Q: The target is a ribosomal protein S18 acetylase RimI-like enzyme: MEYVVIEPDAVSEPNLRADLLDTWIAATDAGGSVGFTAPAPVHLVAETLDLALDRVAAGKDLLGVLHNGERYVGMGMLVSSNSPLNPHWRTVLRVMVHPKYQGGGAGRILMDGLRRSAVELGLEQLMLTVRDGNSLEQFYGKLGYRVVGTHPRAVRVAEDDYRDELMLVTDLT

The starting nanobody binder, numbered sequentially along its chain: QVQLVESGGGLVQAGGSLRLSCAASGFTFSRFYMYWYRQAPGKEREWVAAIGRDSSIIEYADSVKGRFTISRDNAKNTVYLQMNSLKPEDTAVYYCYVYYGTGYWGQGTQVTVSA

Modelled complex:
Amino acid sequence: MEYVVIEPDAVSEPNLRADLLDTWIAATDAGGSVGFTAPAPVHLVAETLDLALDRVAAGKDLLGVLHNGERYVGMGMLVSSNSPLNPHWRTVLRVMVHPKYQGGGAGRILMDGLRRSAVELGLEQLMLTVRDGNSLEQFYGKLGYRVVGTHPRAVRVAEDDYRDELMLVTDLT
Amino acid sequence: QVQLVESGGGLVQAGGSLRLSCAASGFTFSRFYMYWYRQAPGKEREWVAAIGRDSSIIEYADSVKGRFTISRDNAKNTVYLQMNSLKPEDTAVYYCYVYYGTGYWGQGTQVTVSA
Repeated sequence: MEYVVIEPDAVSEPNLRADLLDTWIAATDAGGSVGFTAPAPVHLVAETLDLALDRVAAGKDLLGVLHNGERYVGMGMLVSSNSPLNPHWRTVLRVMVHPKYQGGGAGRILMDGLRRSAVELGLEQLMLTVRDGNSLEQFYGKLGYRVVGTHPRAVRVAEDDYRDELMLVTDLT
Repeated sequence: QVQLVESGGGLVQAGGSLRLSCAASGFTFSRFYMYWYRQAPGKEREWVAAIGRDSSIIEYADSVKGRFTISRDNAKNTVYLQMNSLKPEDTAVYYCYVYYGTGYWGQGTQVTVSA
């Protein structure tokens, strides 16, 4: 299991997009908090992925991926702001590992890689949000993230089913 | 060079059935999601169905759910659309589609459903 940064000029590689789309669909259908609810709306996930890859190709966002020697099996992004006041930090988004390839510390390998990439970019802080739930909060806590806020009722996962989101940050300096 | 070649279109009476095929070449077919779209005269091209790498990941537009079945045969590099209980509103050119670095379309196959 290897962490790899996808360079802007490599984003159009066809196997990359094919594997990342499959990963996002599978993570969604397994109940992951990855922007959609099961069953995954395949064509909408594809559209969202293409917009995300466009930002990577434009040099705006960094794409880190996991490769298992056969295929890409995980992704995460360091998403920049257009604000001139935020050059020192980025949001970690779209963190996922394909459910068939989870285990063996894949999530930790991905997040450690993203942290190293953030340091190489000269960033001073990373921010992410998690749906309120004790397993993800503990996971990121072990990686040095701390809760700095709660967005009550931030997501609606079903009619009359609202969840809070926790805002977590980690300092890189 | 990616090529997608649709076949199986034709004229059919309402309530009838047709099976479309799309032969694919120029890429590792089994690794890519495959799609069907259609375009009726005077309308925008609309998505119809999608199929993932294995046949357990399948999605349909609401207008065709329960009537259309997408399938694939990775050994033959072919994706299919079985269209049952056809309606005049299904009259369109049907296109096979894949995103392989950029979007690729087949030439399309005409389906005409008479009342």

A: All structures and binding outcomes here are computational estimates, and none has been measured.

Q: With the starting design as the template, is Phe32Arg, Ala50Val, Glu59Val and Gly101Phe a predicted downgrade?

A: Yes, a large one, with no reliable pose. In the template's CDR2, Ala50 touches target Val42, and Glu59 hydrogen-bonds to target Val42 and His43. Valine cannot make those side-chain bonds, though any of the four mutations could be responsible.

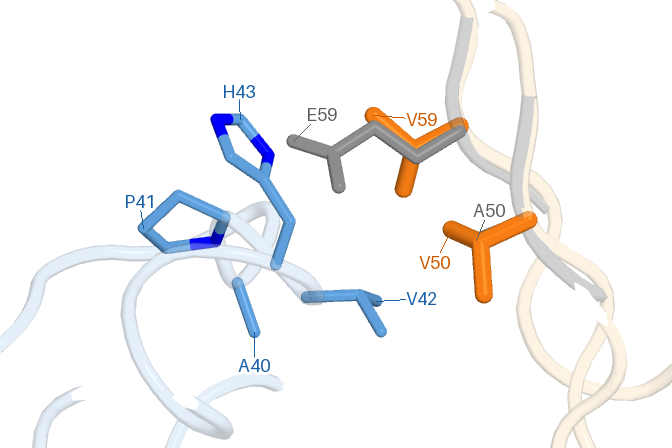
Glu59Val and Ala50Val overlaid on the template's pose near target Val42 and His43, with old side chains gray, new ones orange and target residues blue. In every panel, a dashed line is a polar contact in that particular model; the description keeps to bonds found in a majority of the models.

Q: Are Phe32Asn, Tyr33His, Tyr100Lys and Gly101Trp tolerated without a predicted loss of affinity?

A: No, predicted affinity falls sharply, and the binder cannot be placed reliably. The template's Tyr33, in CDR1, rests against target Leu21, Asp22, Ile25 and Val42 and hydrogen-bonds to Asp22. The smaller histidine may cover that largely nonpolar patch poorly.

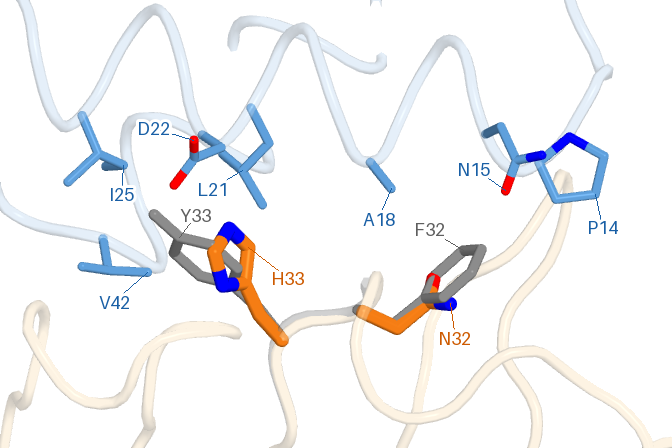
Tyr33His and Phe32Asn overlaid on the template's pose, with target Pro14, Ala18, Asp22 and Ile25.

Q: State whether Arg31Asn with Glu59Gln is favourable or unfavourable for predicted binding.

A: Strongly unfavourable, with no dependable pose. Asparagine cannot keep the salt bridge from CDR1's Arg31 to target Asp19, and glutamine changes the hydrogen-bonding options at binder position 59. Their separate effects are unknown.

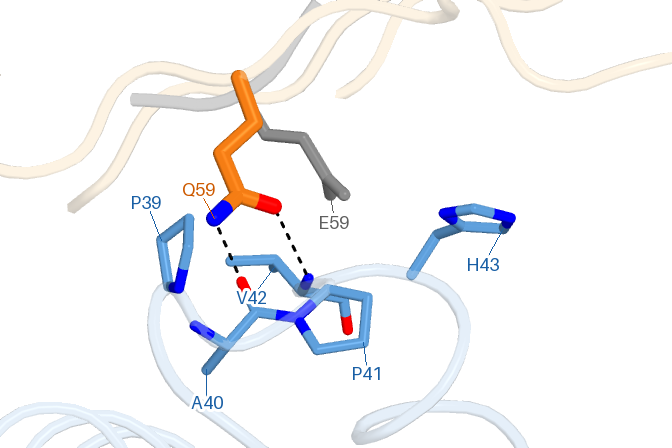
Glu59Gln beside target Pro41, Val42 and His43.

Q: Do Arg31Thr and Ile57Tyr reduce the binder's modelled hold on the target?

A: Yes, greatly, and its placement becomes uncertain. Threonine removes the charge facing target Asp19, while tyrosine adds bulk where CDR2's Ile57 meets target Ile25. Either might matter.

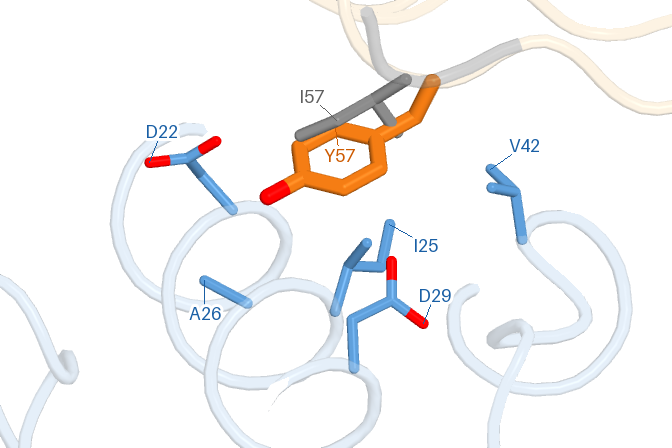
Ile57Tyr near target Asp22, Ile25 and Val42.

Q: Do Arg31Ser, Phe32Tyr, Ile57Leu and Tyr100Trp strengthen predicted binding?

A: No, it gets much weaker, and no convincing complex emerges. Besides removing the salt bridge to target Asp19, this variant enlarges binder Phe32 and Tyr100, which both lie against target Pro14. Crowding there is one possibility.

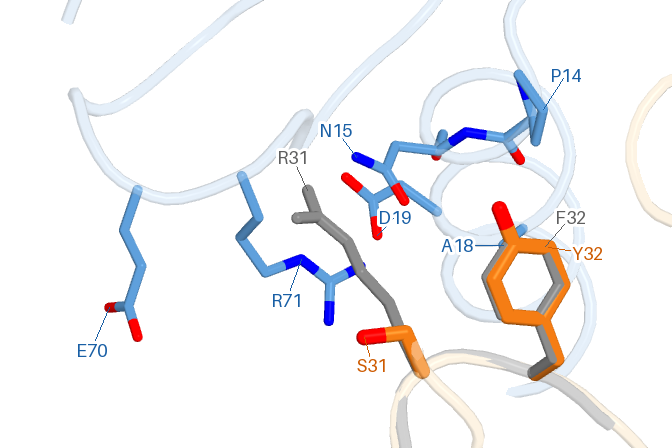
Arg31Ser and Phe32Tyr overlaid on the template's pose near target Pro14, Asn15, Ala18 and Asp19.

Q: What do Tyr99Phe and Tyr100Gly do to predicted affinity?

A: They lower it greatly, leaving the pose unresolved. In the template's CDR3, Tyr99 contacts target Arg17 and Tyr100 contacts target Pro14. Losing a hydroxyl and a whole ring may weaken that edge, and glycine may loosen the loop.

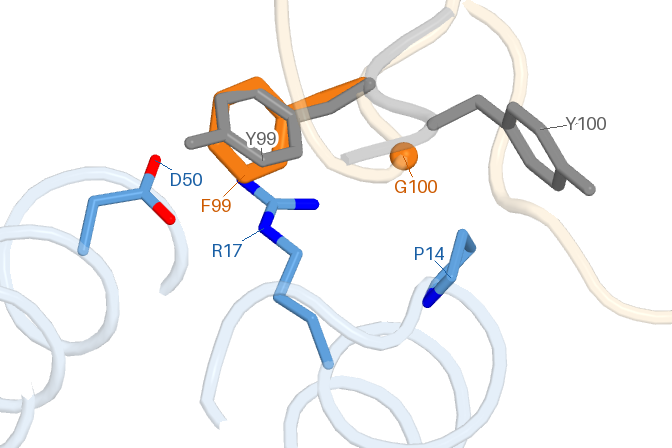
Tyr99Phe and Tyr100Gly overlaid on the template's pose near target Pro14, Arg17 and Asp50.

Q: Should Arg31Lys with Ile57Gln be considered a predicted downgrade?

A: Yes, a severe one, without a trustworthy pose. Lysine keeps the positive charge near target Asp19, so that charge alone does not suffice here. Glutamine may suit target Ile25 less well than the nonpolar isoleucine does.

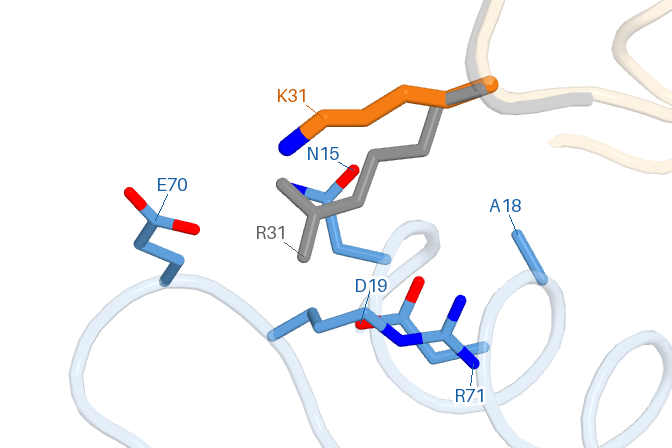
Arg31Lys near target Asn15, Asp19 and Glu70.

Q: Are Glu59Gln and Tyr99Gln tolerated without a predicted loss of affinity?

A: Yes, and predicted affinity even improves greatly, so this variant becomes the template. Binder Gln59 keeps the contact and backbone hydrogen bond with target Val42, and trades Pro41 packing and the His43 bonds for a bond to the Ala40 backbone. Unlike glutamate, its amide can donate to a backbone carbonyl.

Binder Gln99 gives up tyrosine's packing on target Arg17 and hydrogen-bonds to target Asp50. Binder Tyr35 also settles against target Val42 and His43. Since Glu59Gln fared badly alongside Arg31Asn, the gain may depend on Gln99 or on the pairing.

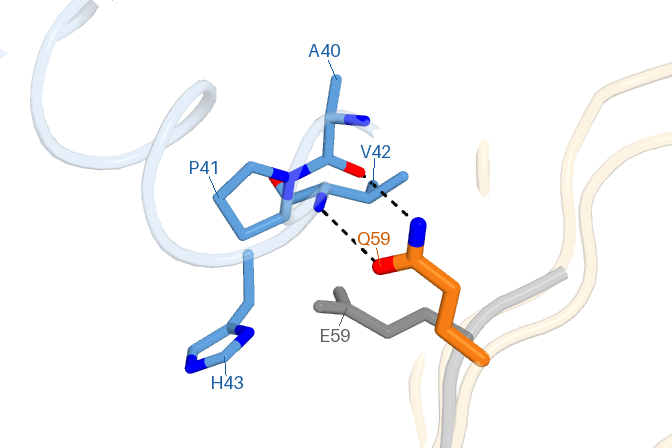
Glu59Gln beside target Ala40, Pro41, Val42 and His43.

Q: Are Arg31Ile, Gln59Glu, Gln99Tyr and Tyr100Ser together favourable or unfavourable in the predictions?

A: Very unfavourable, with no credible pose. Both new glutamines revert, isoleucine cannot make Arg31's polar links to target Asn15, Asp19 or Glu70's backbone, and serine removes the ring against target Pro14. The losses may add up.

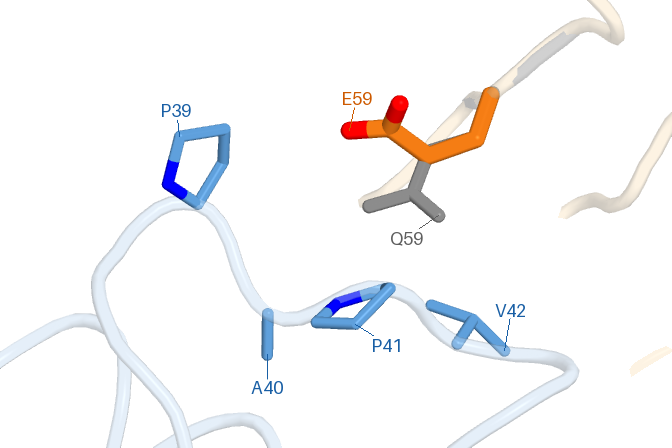
Gln59Glu overlaid on the template's pose near target Ala40, Pro41 and Val42.

Q: Does Ala50Gly reduce the binder's predicted hold?

A: Yes, drastically, and the pose becomes unreliable. This lone mutation deletes the methyl group touching target Val42. That small contact may be important, or glycine may make the binder's strand too flexible.

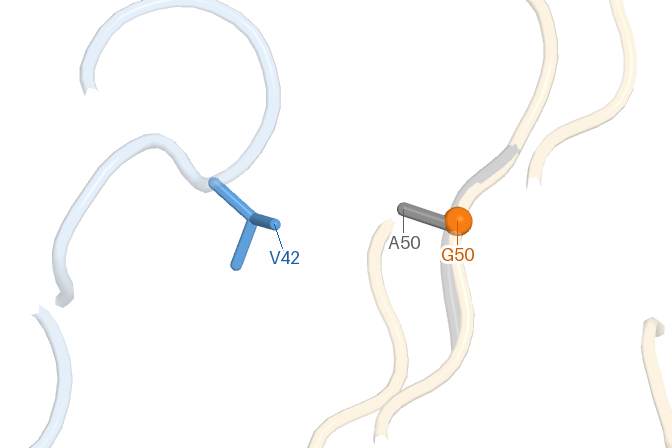
Ala50Gly beside target Val42.

Q: Does Tyr33Trp strengthen modelled binding?

A: No, it gets far weaker. Tryptophan still covers target Leu21, Ile25 and Val42, but loses tyrosine's packing and hydrogen bond with Asp22. Binder Ala50 also parts from target Val42. New hydrogen bonds from binder Arg31 to target Asn15 and binder Gln99 to target Ala46's backbone do not compensate. The site seems to suit tyrosine's size and hydroxyl.

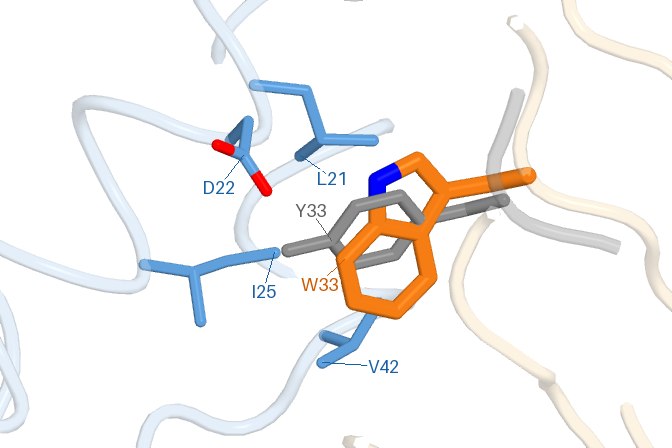
Tyr33Trp among target Leu21, Asp22, Ile25 and Val42.

Q: What do Arg31Asn, Phe32Asn, Ser55Gly and Gly101Ser do to predicted affinity?

A: They raise it, and this variant becomes the template. Binder Asn31 hydrogen-bonds to target Asn15 and gives up arginine's links to Asp19 and Glu70, so that salt bridge is dispensable here. Binder Asn32 only grazes target Ala18, where phenylalanine lay against both it and Pro14.

Binder position 55 has no stable target contact before or after. In CDR3, Ser101 keeps the backbone hydrogen bond to target Arg17 and adds packing on target Ser12. The added contacts may help, but no single mutation can take the credit.

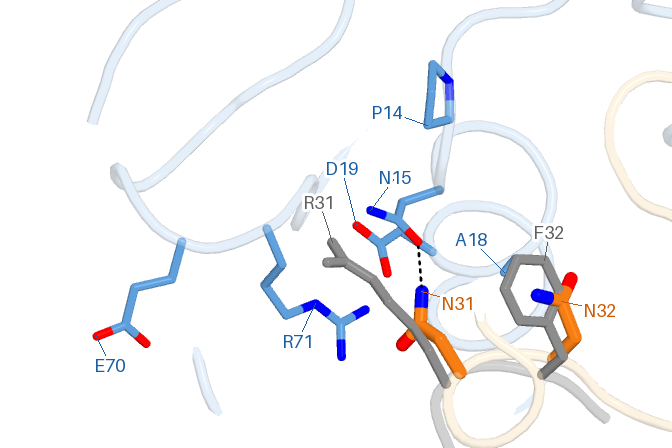
Arg31Asn and Phe32Asn near target Pro14, Asn15, Ala18 and Asp19.

Q: Is the variant with Gln59Glu, Gln99Tyr, Tyr100Ser and Thr102Ser a predicted downgrade?

A: Yes, a downgrade. Binder Glu59 regains its bonds to target His43 but loses the one to Ala40. Binder Tyr99 bonds to target Asp54 in place of glutamine's bonds to Ala46 and Asp50. Binder Ser100 gains a backbone bond to target Arg17, while Ser102 makes no lasting contact.

Binder Tyr35 and Ala50 both lose target Val42, although binder Ile57 gains it. The glutamines may seat the binder better around that valine.

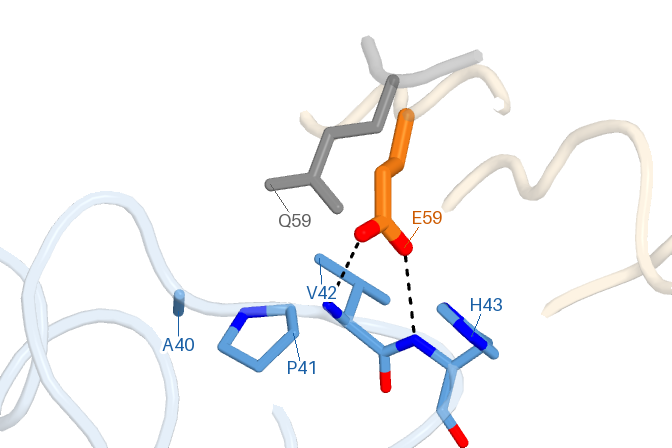
Gln59Glu beside target Ala40, Pro41, Val42 and His43.

Q: Is Tyr33Gly tolerated without a predicted loss of affinity?

A: No, the predicted loss is large, and no reliable pose remains. Glycine removes both the ring covering target Leu21, Ile25 and Val42 and the hydroxyl that bonds to Asp22. Together with the tryptophan result, this suggests tyrosine is a close fit.

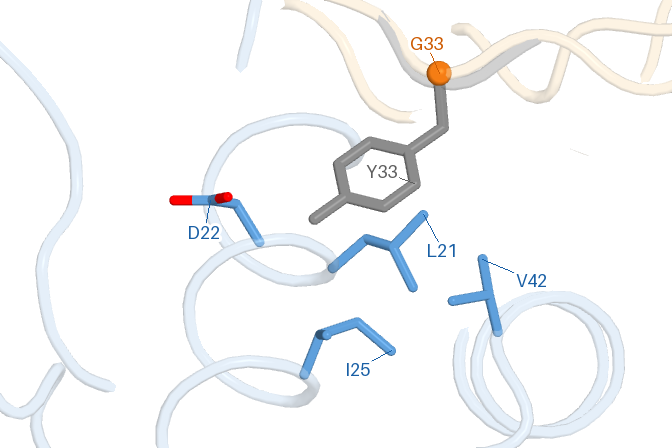
Tyr33Gly overlaid on the template's pose near target Leu21, Asp22, Ile25 and Val42.

Q: State whether Ile57Pro, Gln99Arg, Tyr100Phe and Thr102Ile are favourable or unfavourable for computed binding.

A: Unfavourable. Binder Arg99 forms salt bridges with target Asp50 and Asp54 but loses glutamine's contact with Ala46. Binder Pro57 presses on target Ile25, Phe100 only brushes target Arg17, and Ile102 has no consistent contact.

Meanwhile, binder Tyr35 leaves target Val42, and binder Arg53 loses its bond to target Ala18's backbone and its packing on Asp22, though it now packs on Ala18. The new salt bridges apparently do not offset these shifts.

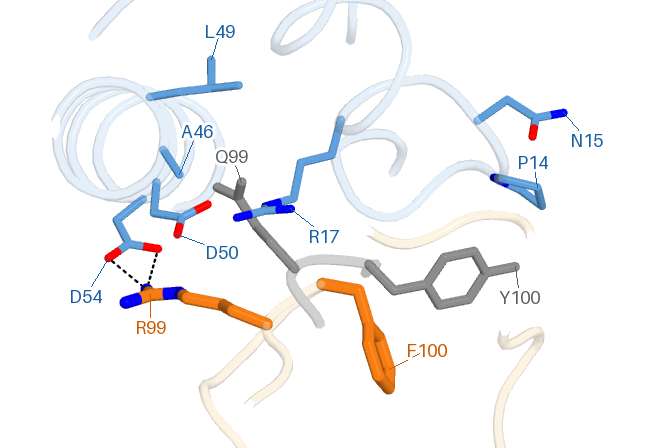
Gln99Arg and Tyr100Phe near target Arg17, Ala46, Asp50 and Asp54.

Q: Do Asn32Ser, Tyr33Arg, Arg53Tyr and Ser101Gly reduce the predicted hold?

A: Yes, by a wide margin, and the binder has no dependable placement. Tyrosine cannot replace the salt bridges from CDR2's Arg53 to target Asp19 and Asp22. Binder Arg33 puts a charge on the nonpolar patch, and Gly101 removes the side chain touching target Ser12. Any of these could contribute.

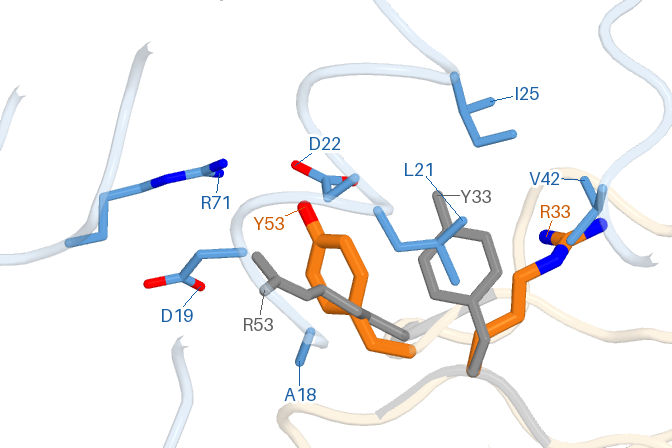
Tyr33Arg and Arg53Tyr overlaid on the template's pose near target Asp19, Leu21, Asp22 and Ile25.

Q: Does Ser101Thr strengthen predicted binding?

A: Yes, it does, and the mutation is kept. Like serine, binder Thr101 touches target Ser12 and bonds through its backbone to target Arg17, so the contacts do not explain the gain. The extra methyl might improve the fit or steady CDR3.

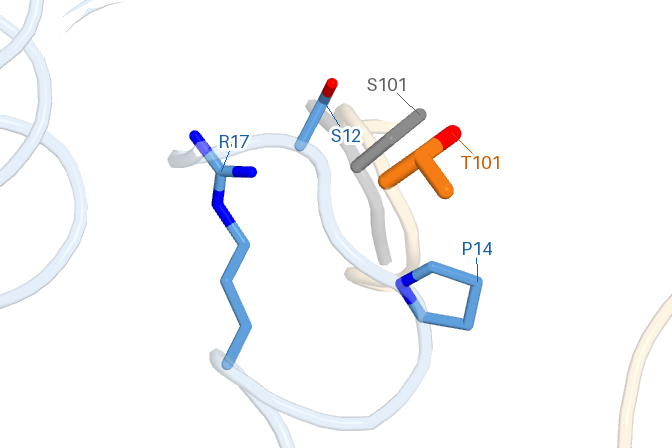
Ser101Thr near target Ser12, Pro14 and Arg17.

Q: Which design is best overall?

A: The Ser101Thr variant, predicted to bind far better than the start. It carries Arg31Asn, Phe32Asn, Ser55Gly, Glu59Gln, Tyr99Gln and Gly101Thr.

Its sequence is: QVQLVESGGGLVQAGGSLRLSCAASGFTFSNNYMYWYRQAPGKEREWVAAIGRDGSIIQYADSVKGRFTISRDNAKNTVYLQMNSLKPEDTAVYYCYVQYTTGYWGQGTQVTVSA

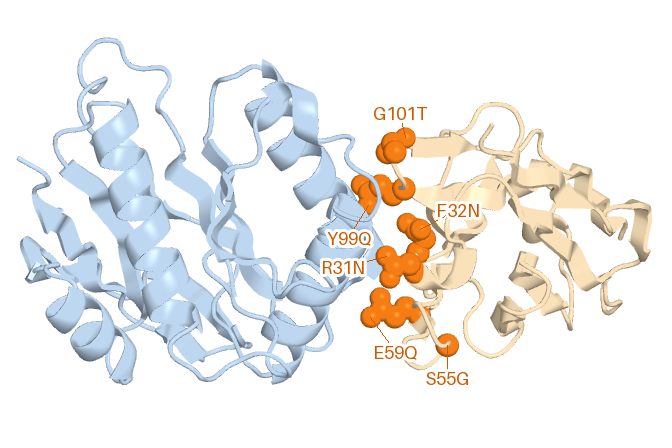
The final complex, with the target pale blue, the binder pale orange and side chains that differ from the start as orange spheres.

Q: What does this target want from a binder?

A: The predictions favour tyrosine at binder position 33, covering target Leu21, Ile25 and Val42 while bonding to Asp22, and alanine at 50 against Val42. Binder Tyr35 and framework Trp47 complete the packing around target Val42 and His43. Binder Arg53 pairs with target Asp19 and Asp22, though it is never changed alone.

Around that core, they favour neutral polar side chains on the binder: Gln59 for the backbone of target Ala40 and Val42, Gln99 for target Ala46 and Asp50, Asn31 for target Asn15, and Thr101 beside target Ser12 and Arg17. Of these, only threonine's benefit is isolated.

They argue against enlarging or removing binder Tyr33, reducing Ala50 to glycine, or reverting the two glutamines, and against adding salt bridges at the expense of the packing around target Val42.